# Nanobody designs against a phosphomevalonate dehydratase small subunit-like protein

Target, a bacterial phosphomevalonate dehydratase small subunit-like domain-containing protein: MVTRLDVRCVVSGKCSGQVIATTQSISFWGVVDPHTGTICDPRHELFGQSVSGKVLVFPEGKGSSTGSLIMLELVRRGKAPAAIVNVVTEPILATGPIVCKHFYKQEIPVVTIDRDGFAALQTGQTVTVDSDKGWITIEK

Starting nanobody, numbered sequentially along the chain: QLQLVESGGGLVQAGGSMRLSCAASRNAGVVLWGWHRQAPGKQRELVAKILLEHPEYADSVKGRFTISRDNTKNTVYLQMNSLKVEDTAVYYCAAFSGRLQQIYWGQGTQVTVSS

Predicted complex (target, then binder):
């Protein structure tokens, strides 16, 4: 059975990957180690887990100029998430993925999802994110 | 807000060398510089980039081109050696400013390699 969730495109792209989801916000500066792609804040519920190649699902985050550098370094090292899914997506969070499209041959779709769709995404699911079509599809 | 000005292009014979420069109008905290090129009838392609101090190159120019930066002059360079006719293109400088959180593009400089 395939479940389809509606999303709004913030950064275009298409990917598939395993979900890693949290109800805690993520700021790439201070939470994600740019060298390893792991959550390095010991107070975060995902501490020690890797975002590399994952569909990273969190309610909101606070972007910054330093956070965009973290994303660029993650991409350079091959440790970046496959996609970002938020309930509230601040435009500055999209900057790193946008730059990667022009300077790296890597698409990192960024999408906004409503609260029902957010609740439907659970760690361990395999999903396809198609930001241009406005869907996330959950595989069984 | 930020202007990028390319210089150093022109006509060169195959096998020759040329150095392109691209200066930002002010210090804007550029963290990623790139050189792209567009040959007639072709899509624009990335040729070289440098993220902070880490250069990377397209396969077609690796070993022949060198990207470098001078932070005191807000300038990026492209040293092009062993030039081939297929290197003929308009070369565009690109910069991502960490401070301004925006990508800027130059207007381009023509490089023509004659046989």
């Amino acid at each position: 059975m395939v479940t389809r969730l509606d999303v709004r495109c913030v950064v275009s792209g298409k990917c598939s990957g395993q979900v890693i989801a949290t109800t805690q916000s993520i700021s790439f500066w201070g939470v994600v180690d740019p060298h390893t792609g792991t959550i390095c804040d010991p107070r975060h519920e995902l501490f020690g887990q890797s975002v590399s190649g994952k569909v990273l699902v969190f309610p909101e985050g606070k972007g910054s100029s330093t956070g965009s550098l973290i994303m660029l370094e993650l991409v350079r090292r091959g440790k970046a998430p496959a996609a970002i899914v938020n309930v509230v997506t601040e435009p500055i969070l999209a900057t790193g993925p946008i730059v990667c499209k022009h300077f790296y041959k890597q698409e990192i779709p960024v999408v906004t999802i409503d609260r029902d769709g957010f609740a439907a995404l659970q760690t361990g699911q395999t999903v396809t994110v198609d930001s241009d079509k406005g869907w996330i599809t959950i595989e069984k | 807000q930020l202007q990028l000005v390319e210089s150093g292009g022109g006509l060169v014979q195959a096998g020759g060398s040329m150095r392109l420069s691209c200066a930002a109008s002010r210090n804007a905290g550029v963290v990623l510089w790139g050189w792209h090129r567009q040959a007639p009838g072709k899509q624009r392609e990335l040729v070289a980039k440098i993220l902070l101090e880490h250069p990377e190159y397209a396969d077609s120019v690796k070993g022949r081109f060198t990207i470098s930066r001078d932070n005191t002059k807000n300038t990026v360079y492209l040293q092009m050696n062993s030039l081939k006719v297929e290197d003929t293109a308009v070369y565009y400088c690109a910069a991502f400013s960490g401070r301004l959180q925006q990508i800027y593009w130059g207007q381009g400089t023509q490089v023509t390699v004659s046989s």

All structures and outcomes here were computed, and none was confirmed by experiment.

## 1. F96M

Flagged F96M, in CDR3: predicted to bind far more loosely than the starting design. The binder's F96 had rested against target S68, L72, T95 and V99, a largely hydrophobic patch of helical residues. With methionine, the binder could not be placed reliably. A flexible chain, though also hydrophobic, probably could not stand in for the flat, rigid ring. The starting design remained the current lead.

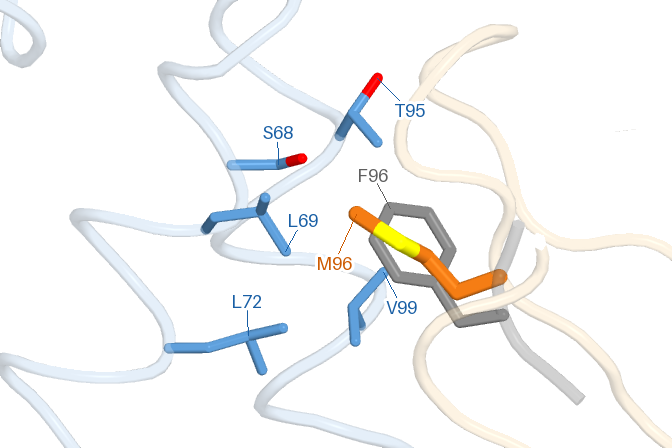
F96M beside target S68, L69, L72, T95 and V99, with the old side chain in gray, the new one in orange and target residues in blue. Each close-up shows one of several predicted models, with close polar atoms joined by dashes; only those that persist from model to model count as bonds in the text.

## 2. L52R and E56D

Logged L52R and E56D, both in CDR2. Predicted affinity for the target: improved. The binder's L52 had made no consistent contact, whereas R52 grazed target L69 and E73, bringing a positive charge near an acidic side chain. Shortening E56 to aspartate removed its faint contact with target R76 and Y104. These marginal changes did not clearly explain the gain, and neither swap could be credited alone. Both were carried forward in the current lead.

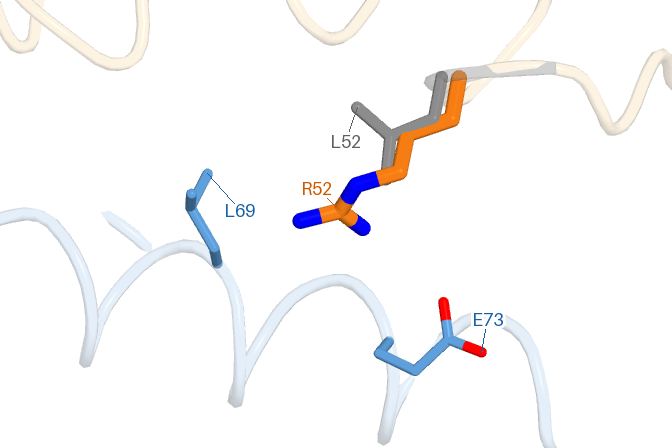
L52R beside target L69 and E73.

## 3. G98Y and Q101Y

The model suggested that G98Y and Q101Y, both in CDR3, left affinity lower than the current lead's. Y98 lay against target S65 and L69, which glycine had only brushed. Y101 met target S64, S65 and I92, but lacked the glutamine's hydrogen bond to target S68. The binder's L51 also came away from target L72 and R76. The added bulk may have unsettled the fit, though the effects of the swaps could not be separated. Neither was kept.

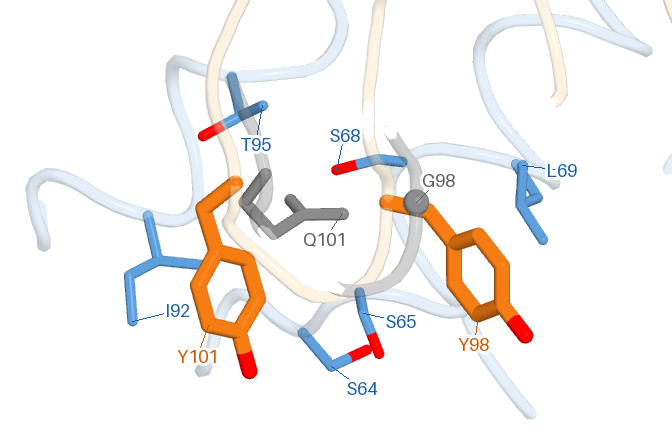
G98Y and Q101Y with target S64, S65, S68, L69, I92 and T95.

## 4. K49T

With K49T, in CDR2, predicted target engagement was comparable to the current lead's. K49 had leaned on target F103 and Y104 and formed a hydrogen bond to the F103 backbone. The shorter threonine retained only the packing against F103, while the binder's F96 gained contact with that same target residue. The new packing may have offset the losses. The current lead kept K49.

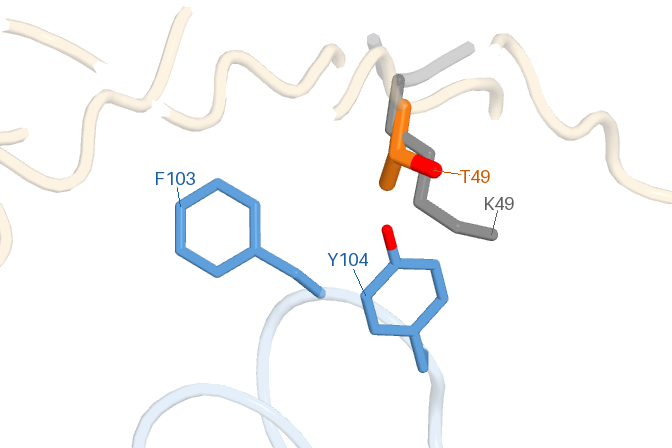
K49T next to target F103 and Y104.

## 5. I103P

Flagged I103P, in CDR3: expected to bind far more loosely than the current lead. The binder's I103 had nestled against target V99, H102 and F103, and proline reached only F103. Elsewhere, the binder's L51 left target L72, and its Q101 lost both the contact with target S65 and the hydrogen bond to S68. Proline offers less hydrophobic reach and constrains the backbone, which could account for both the local and the distant losses. The swap was dropped.

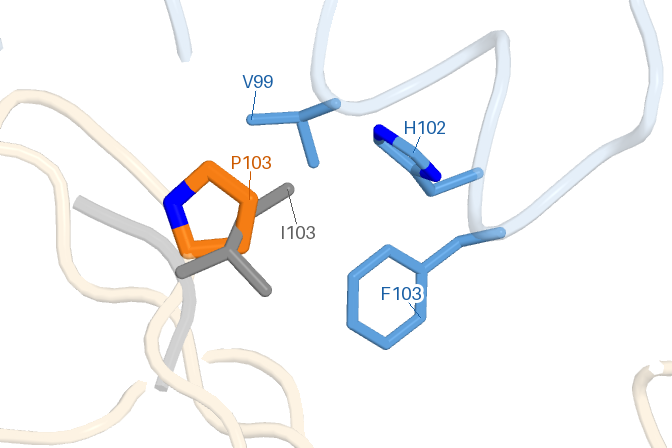
I103P with target V99, H102 and F103.

## 6. I103K

Logged I103K, at the same CDR3 position. Predicted affinity: much worse than the current lead's. No dependable binding arrangement emerged, so there were no new contacts to inspect. Lysine would have brought a charge to the largely nonpolar surface of target V99, H102 and F103. Together with the proline result, this suggested a preference for a branched hydrophobic side chain, and I103 stayed.

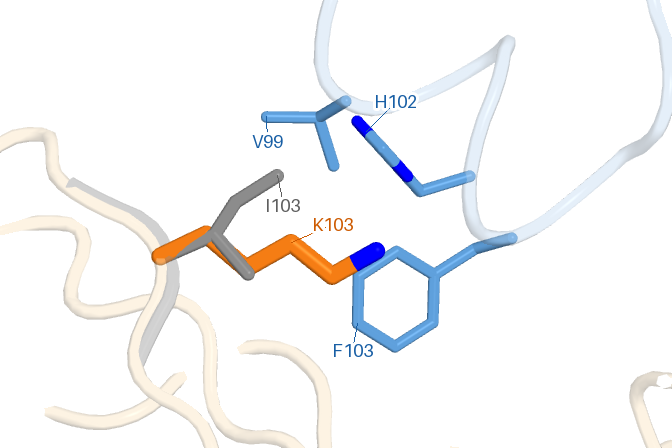
I103K laid onto the earlier design's pose, with target V99, H102 and F103.

## 7. H54E

The model suggested that H54E, in CDR2, left affinity about where it was. H54 had lain against target R76, and glutamate turned that contact into a salt bridge. The binder's Q101 also picked up target I92, while its L51 lost target L72. The gains and losses may have cancelled, and a salt bridge often yields little once both charges have shed water. The current lead kept H54.

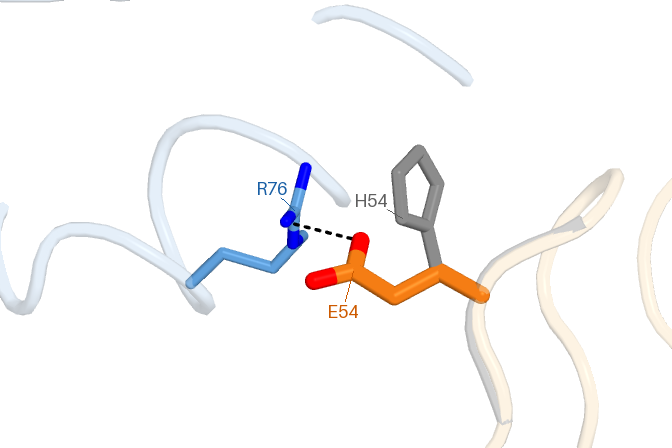
H54E and target R76, with the old binder laid onto the new pose.

## 8. F96S

F96S, in CDR3, sharply reduced predicted target engagement relative to the current lead. F96 had covered target L72, T95 and V99, and with serine the binder's placement became uncertain. A small polar side chain would probably leave that hydrophobic patch unfilled. The swap was discarded.

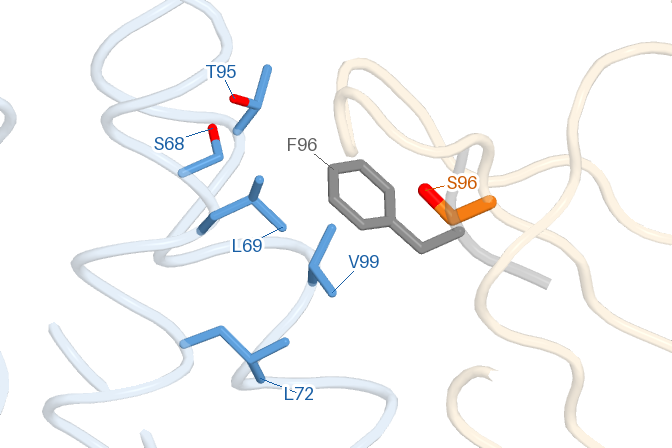
F96S among target S68, L69, L72, T95 and V99.

## 9. F96Y

Flagged F96Y, in CDR3: predicted to bind more loosely than the current lead. Tyrosine preserved the ring's contacts with target L72, T95 and V99 and added a hydrogen bond to target S68, so the contacts alone did not explain the decline. Burying the hydroxyl may have cost more than the bond returned. The setback was smaller than with methionine or serine, consistent with the ring's shape mattering. F96 was retained.

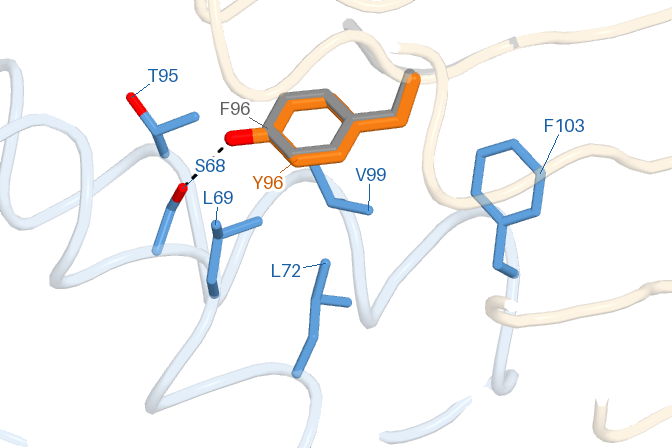
F96Y among target S68, L69, L72, T95, V99 and F103.

## 10. L51F

Logged L51F, in CDR2. Predicted affinity: improved over the current lead. Leucine had touched target L72 and R76; phenylalanine held those contacts and extended to E73. The broader ring probably covered more of this target helix, where even the charged residues offer nonpolar stretches of side chain. L51F joined L52R and E56D in the current lead.

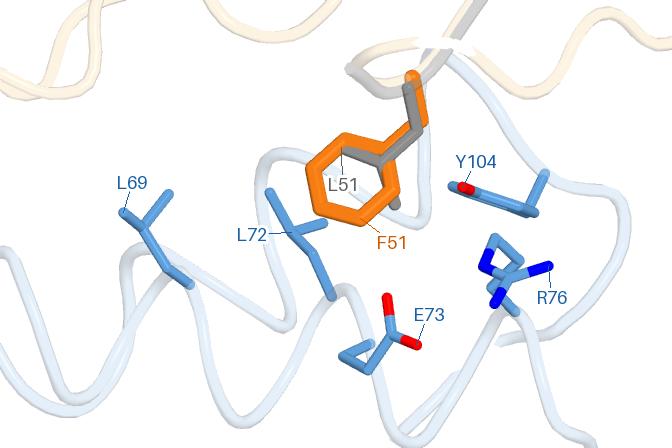
L51F with target L69, L72, E73, R76 and Y104.

## 11. A95E and F96W

The model suggested that A95E and F96W, both in CDR3, left affinity far lower than before. E95, like the alanine it replaced, only skimmed target F103. W96 kept target L72 and V99 and reached S68 and L69, but gave up T95. The binder's Q101 lost its contact with target S65 and its hydrogen bond to S68. The larger ring may have crowded out the glutamine, or the new charge may have been poorly accommodated; this design could not distinguish the two. Both swaps were dropped.

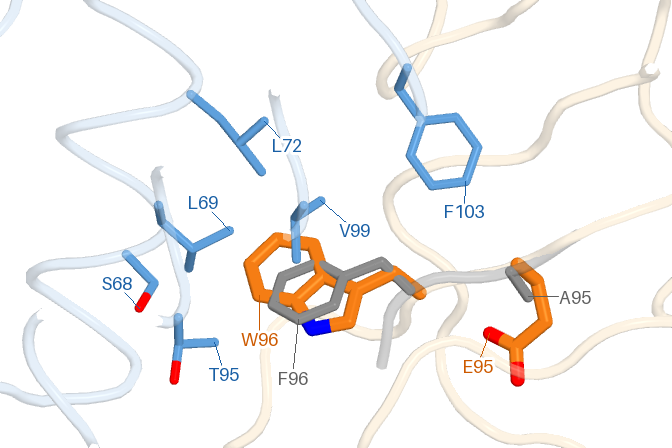
A95E and F96W with target S68, L69, L72, T95, V99 and F103.

## 12. F96N

With F96N, in CDR3, computed target engagement fell far below the current lead's. The prediction gave no trustworthy complex. Asparagine's short polar amide was presumably a poor substitute for a phenyl ring against target L72, T95 and V99. Every replacement tried here was consistent with a site suited to phenylalanine's size, flatness and lack of polarity. The current lead was unchanged.

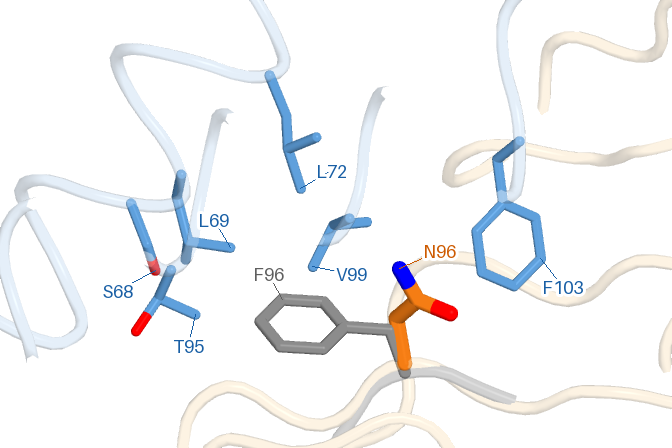
F96N laid onto the earlier design's pose, with target S68, L69, L72, T95, V99 and F103.

## 13. G98L

Flagged G98L, in CDR3: predicted to bind more tightly than the current lead. Glycine had scarcely reached target S65, whereas leucine settled against both S65 and L69. The binder's F51 and R52 also closed onto target L69, and its Q101 gained a hydrogen bond to target T95. Leucine appeared to fill a vacant space, completing a cluster of CDR2 and CDR3 side chains around the target's L69. The swap was added to the current lead.

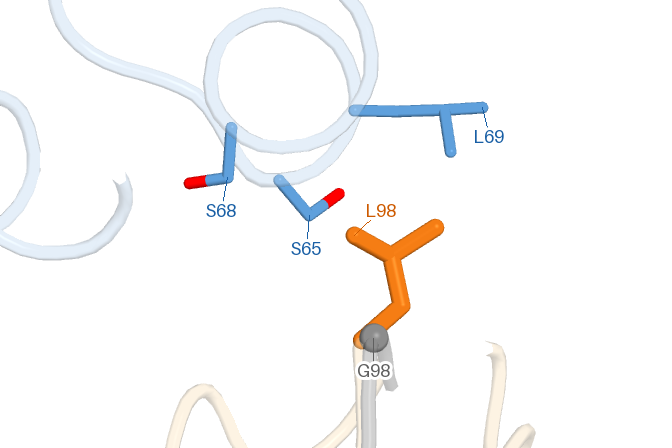
G98L beside target S65, S68 and L69.

## 14. L32V

Logged L32V, in CDR1. Predicted affinity: worse than the current lead's. Valine kept leucine's contact with target F103 and added L72. The binder's R52 gained a salt bridge to target E73, and its F96 reached target F103, but its Q101 lost both packing and hydrogen bonding with target T95. The shorter side chain may have let the binder shift, with the loss at T95 outweighing the new contacts. L32 stayed.

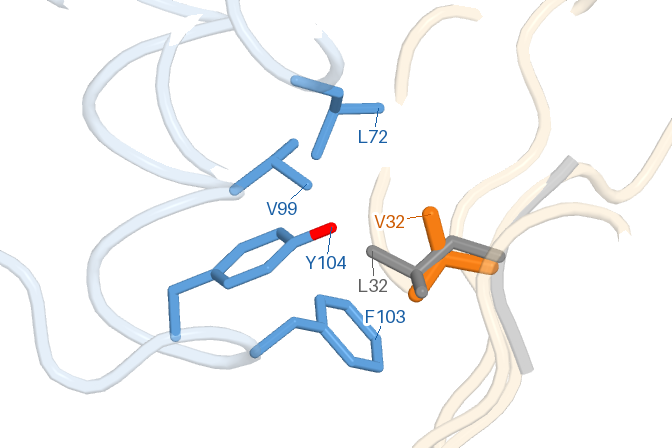
L32V with target L72, V99, F103 and Y104.

## 15. A94Y

The model suggested that A94Y, at the start of CDR3, left affinity far lower than before. Tyrosine still met target F103, as alanine had, but the binder sat on the target in a different pose. The original arrangement probably had room for only a small side chain beside the target's ring. The swap was not kept.

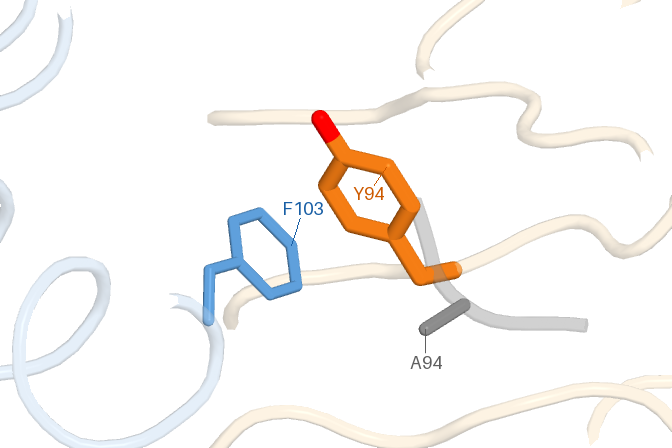
A94Y next to target F103.

## 16. F51R and L98Y

F51R in CDR2 and L98Y in CDR3 together greatly reduced predicted target engagement relative to the current lead. F51 had spread across target L69, L72, E73 and R76. Arginine traded that packing for a salt bridge with E73 and put its positive charge close to that of R76. Y98 kept leucine's contacts with target S65 and L69, and added packing and a hydrogen bond with T66.

Elsewhere, the binder's I103 gained target I98, but its R52 left target L69, its H54 left target R76, and its Q101 lost the hydrogen bond to target T95. Charge repulsion and lost hydrophobic cover were plausible causes, although tyrosine at position 98 was never tried alone and may have contributed. Neither swap was carried forward.

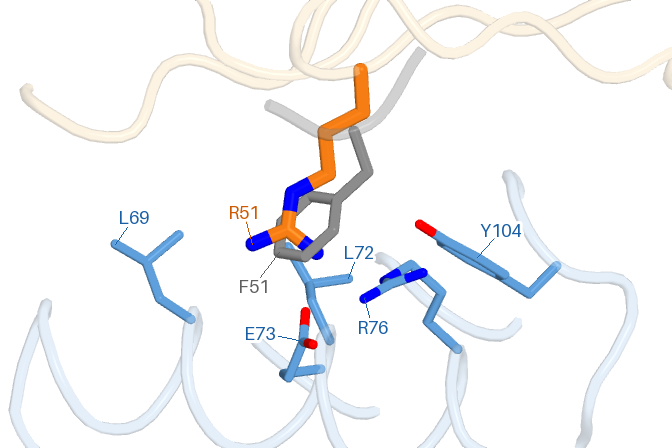
F51R with target L69, L72, E73, R76 and Y104.

## 17. D56E

Flagged D56E, which restored the starting residue in CDR2: expected to bind more loosely than the current lead. D56 had no persistent contact, and the longer glutamate only brushed target R76 and Y104, which did not explain the decline. The isolated reversal did suggest that E56D had contributed to the gain in design 2, though it left the role of L52R open. D56 was retained.

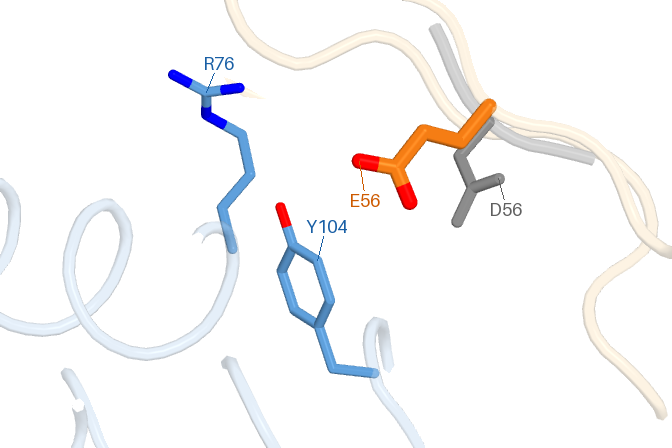
D56E near target R76 and Y104.

## 18. L32W

Logged L32W, in CDR1. Predicted affinity: much worse than the current lead's. L32 had sat against target F103, and with tryptophan the binder could not be positioned with any certainty. The indole was probably too bulky for the space. Since the smaller valine had also fallen short, leucine seemed the best-fitting size among those tried. The swap was dropped.

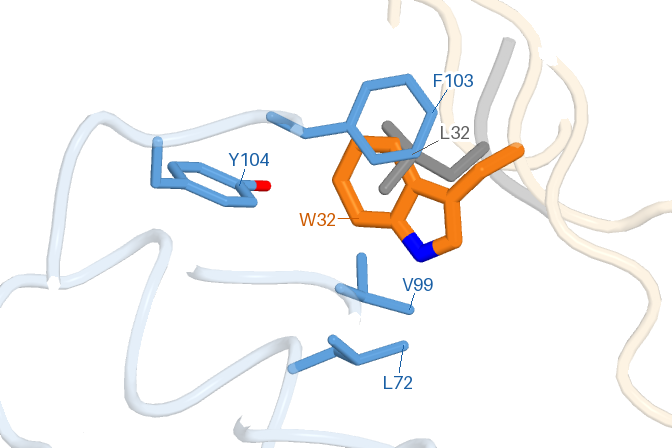
L32W with target L72, V99, F103 and Y104.

## The best design and what the predictions favored

Design 13 was the best overall. It carried L51F, L52R, E56D and G98L, had a confidently modelled interface, and was predicted to bind far better than the starting nanobody.

Final sequence: QLQLVESGGGLVQAGGSMRLSCAASRNAGVVLWGWHRQAPGKQRELVAKIFREHPDYADSVKGRFTISRDNTKNTVYLQMNSLKVEDTAVYYCAAFSLRLQQIYWGQGTQVTVSS

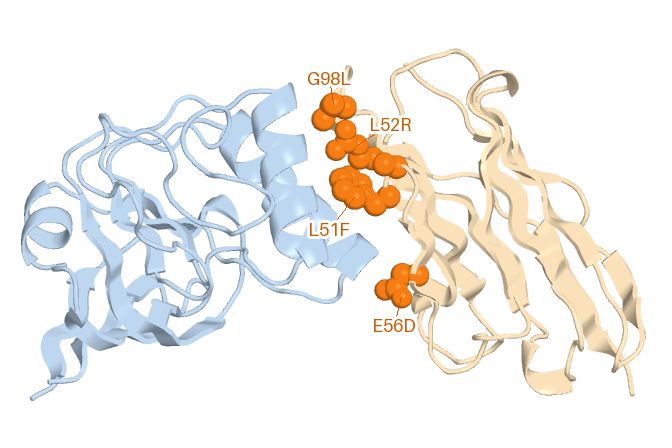
The whole final complex, with the target in pale blue, the binder in pale orange and side chains that differ from the start as orange spheres.

The predictions favored closely fitted hydrophobic side chains against a largely helical target surface. The binder's F96 covered target L72, T95 and V99, and no substitute matched its plain phenyl ring. Binder position 103 favored isoleucine against target V99, H102 and F103. That target phenylalanine was also surrounded by the binder's L32, L46, K49 and A94, with a medium aliphatic side chain preferred at 32 and a small one at 94. The binder's framework W105 lay against target H102.

The clearest predicted gains came from extending nonpolar cover along the target helix from S65 to R76, with phenylalanine at binder position 51 and leucine at 98. Glutamine at binder position 101 supplied hydrogen bonds to target S68 and T95, and designs that lost either fared worse, though always alongside other changes. Aspartate was favored over glutamate at 56 for no evident structural reason, while positions 49 and 54 tolerated threonine and glutamate, respectively.

The predictions argued against replacing the binder's F96, placing proline or lysine at 103, or putting bulky aromatics at 32 or 94. A positive charge near target R76 was also suspect. An added hydrogen bond or salt bridge was no guarantee of tighter predicted binding, especially when existing packing was lost along with it.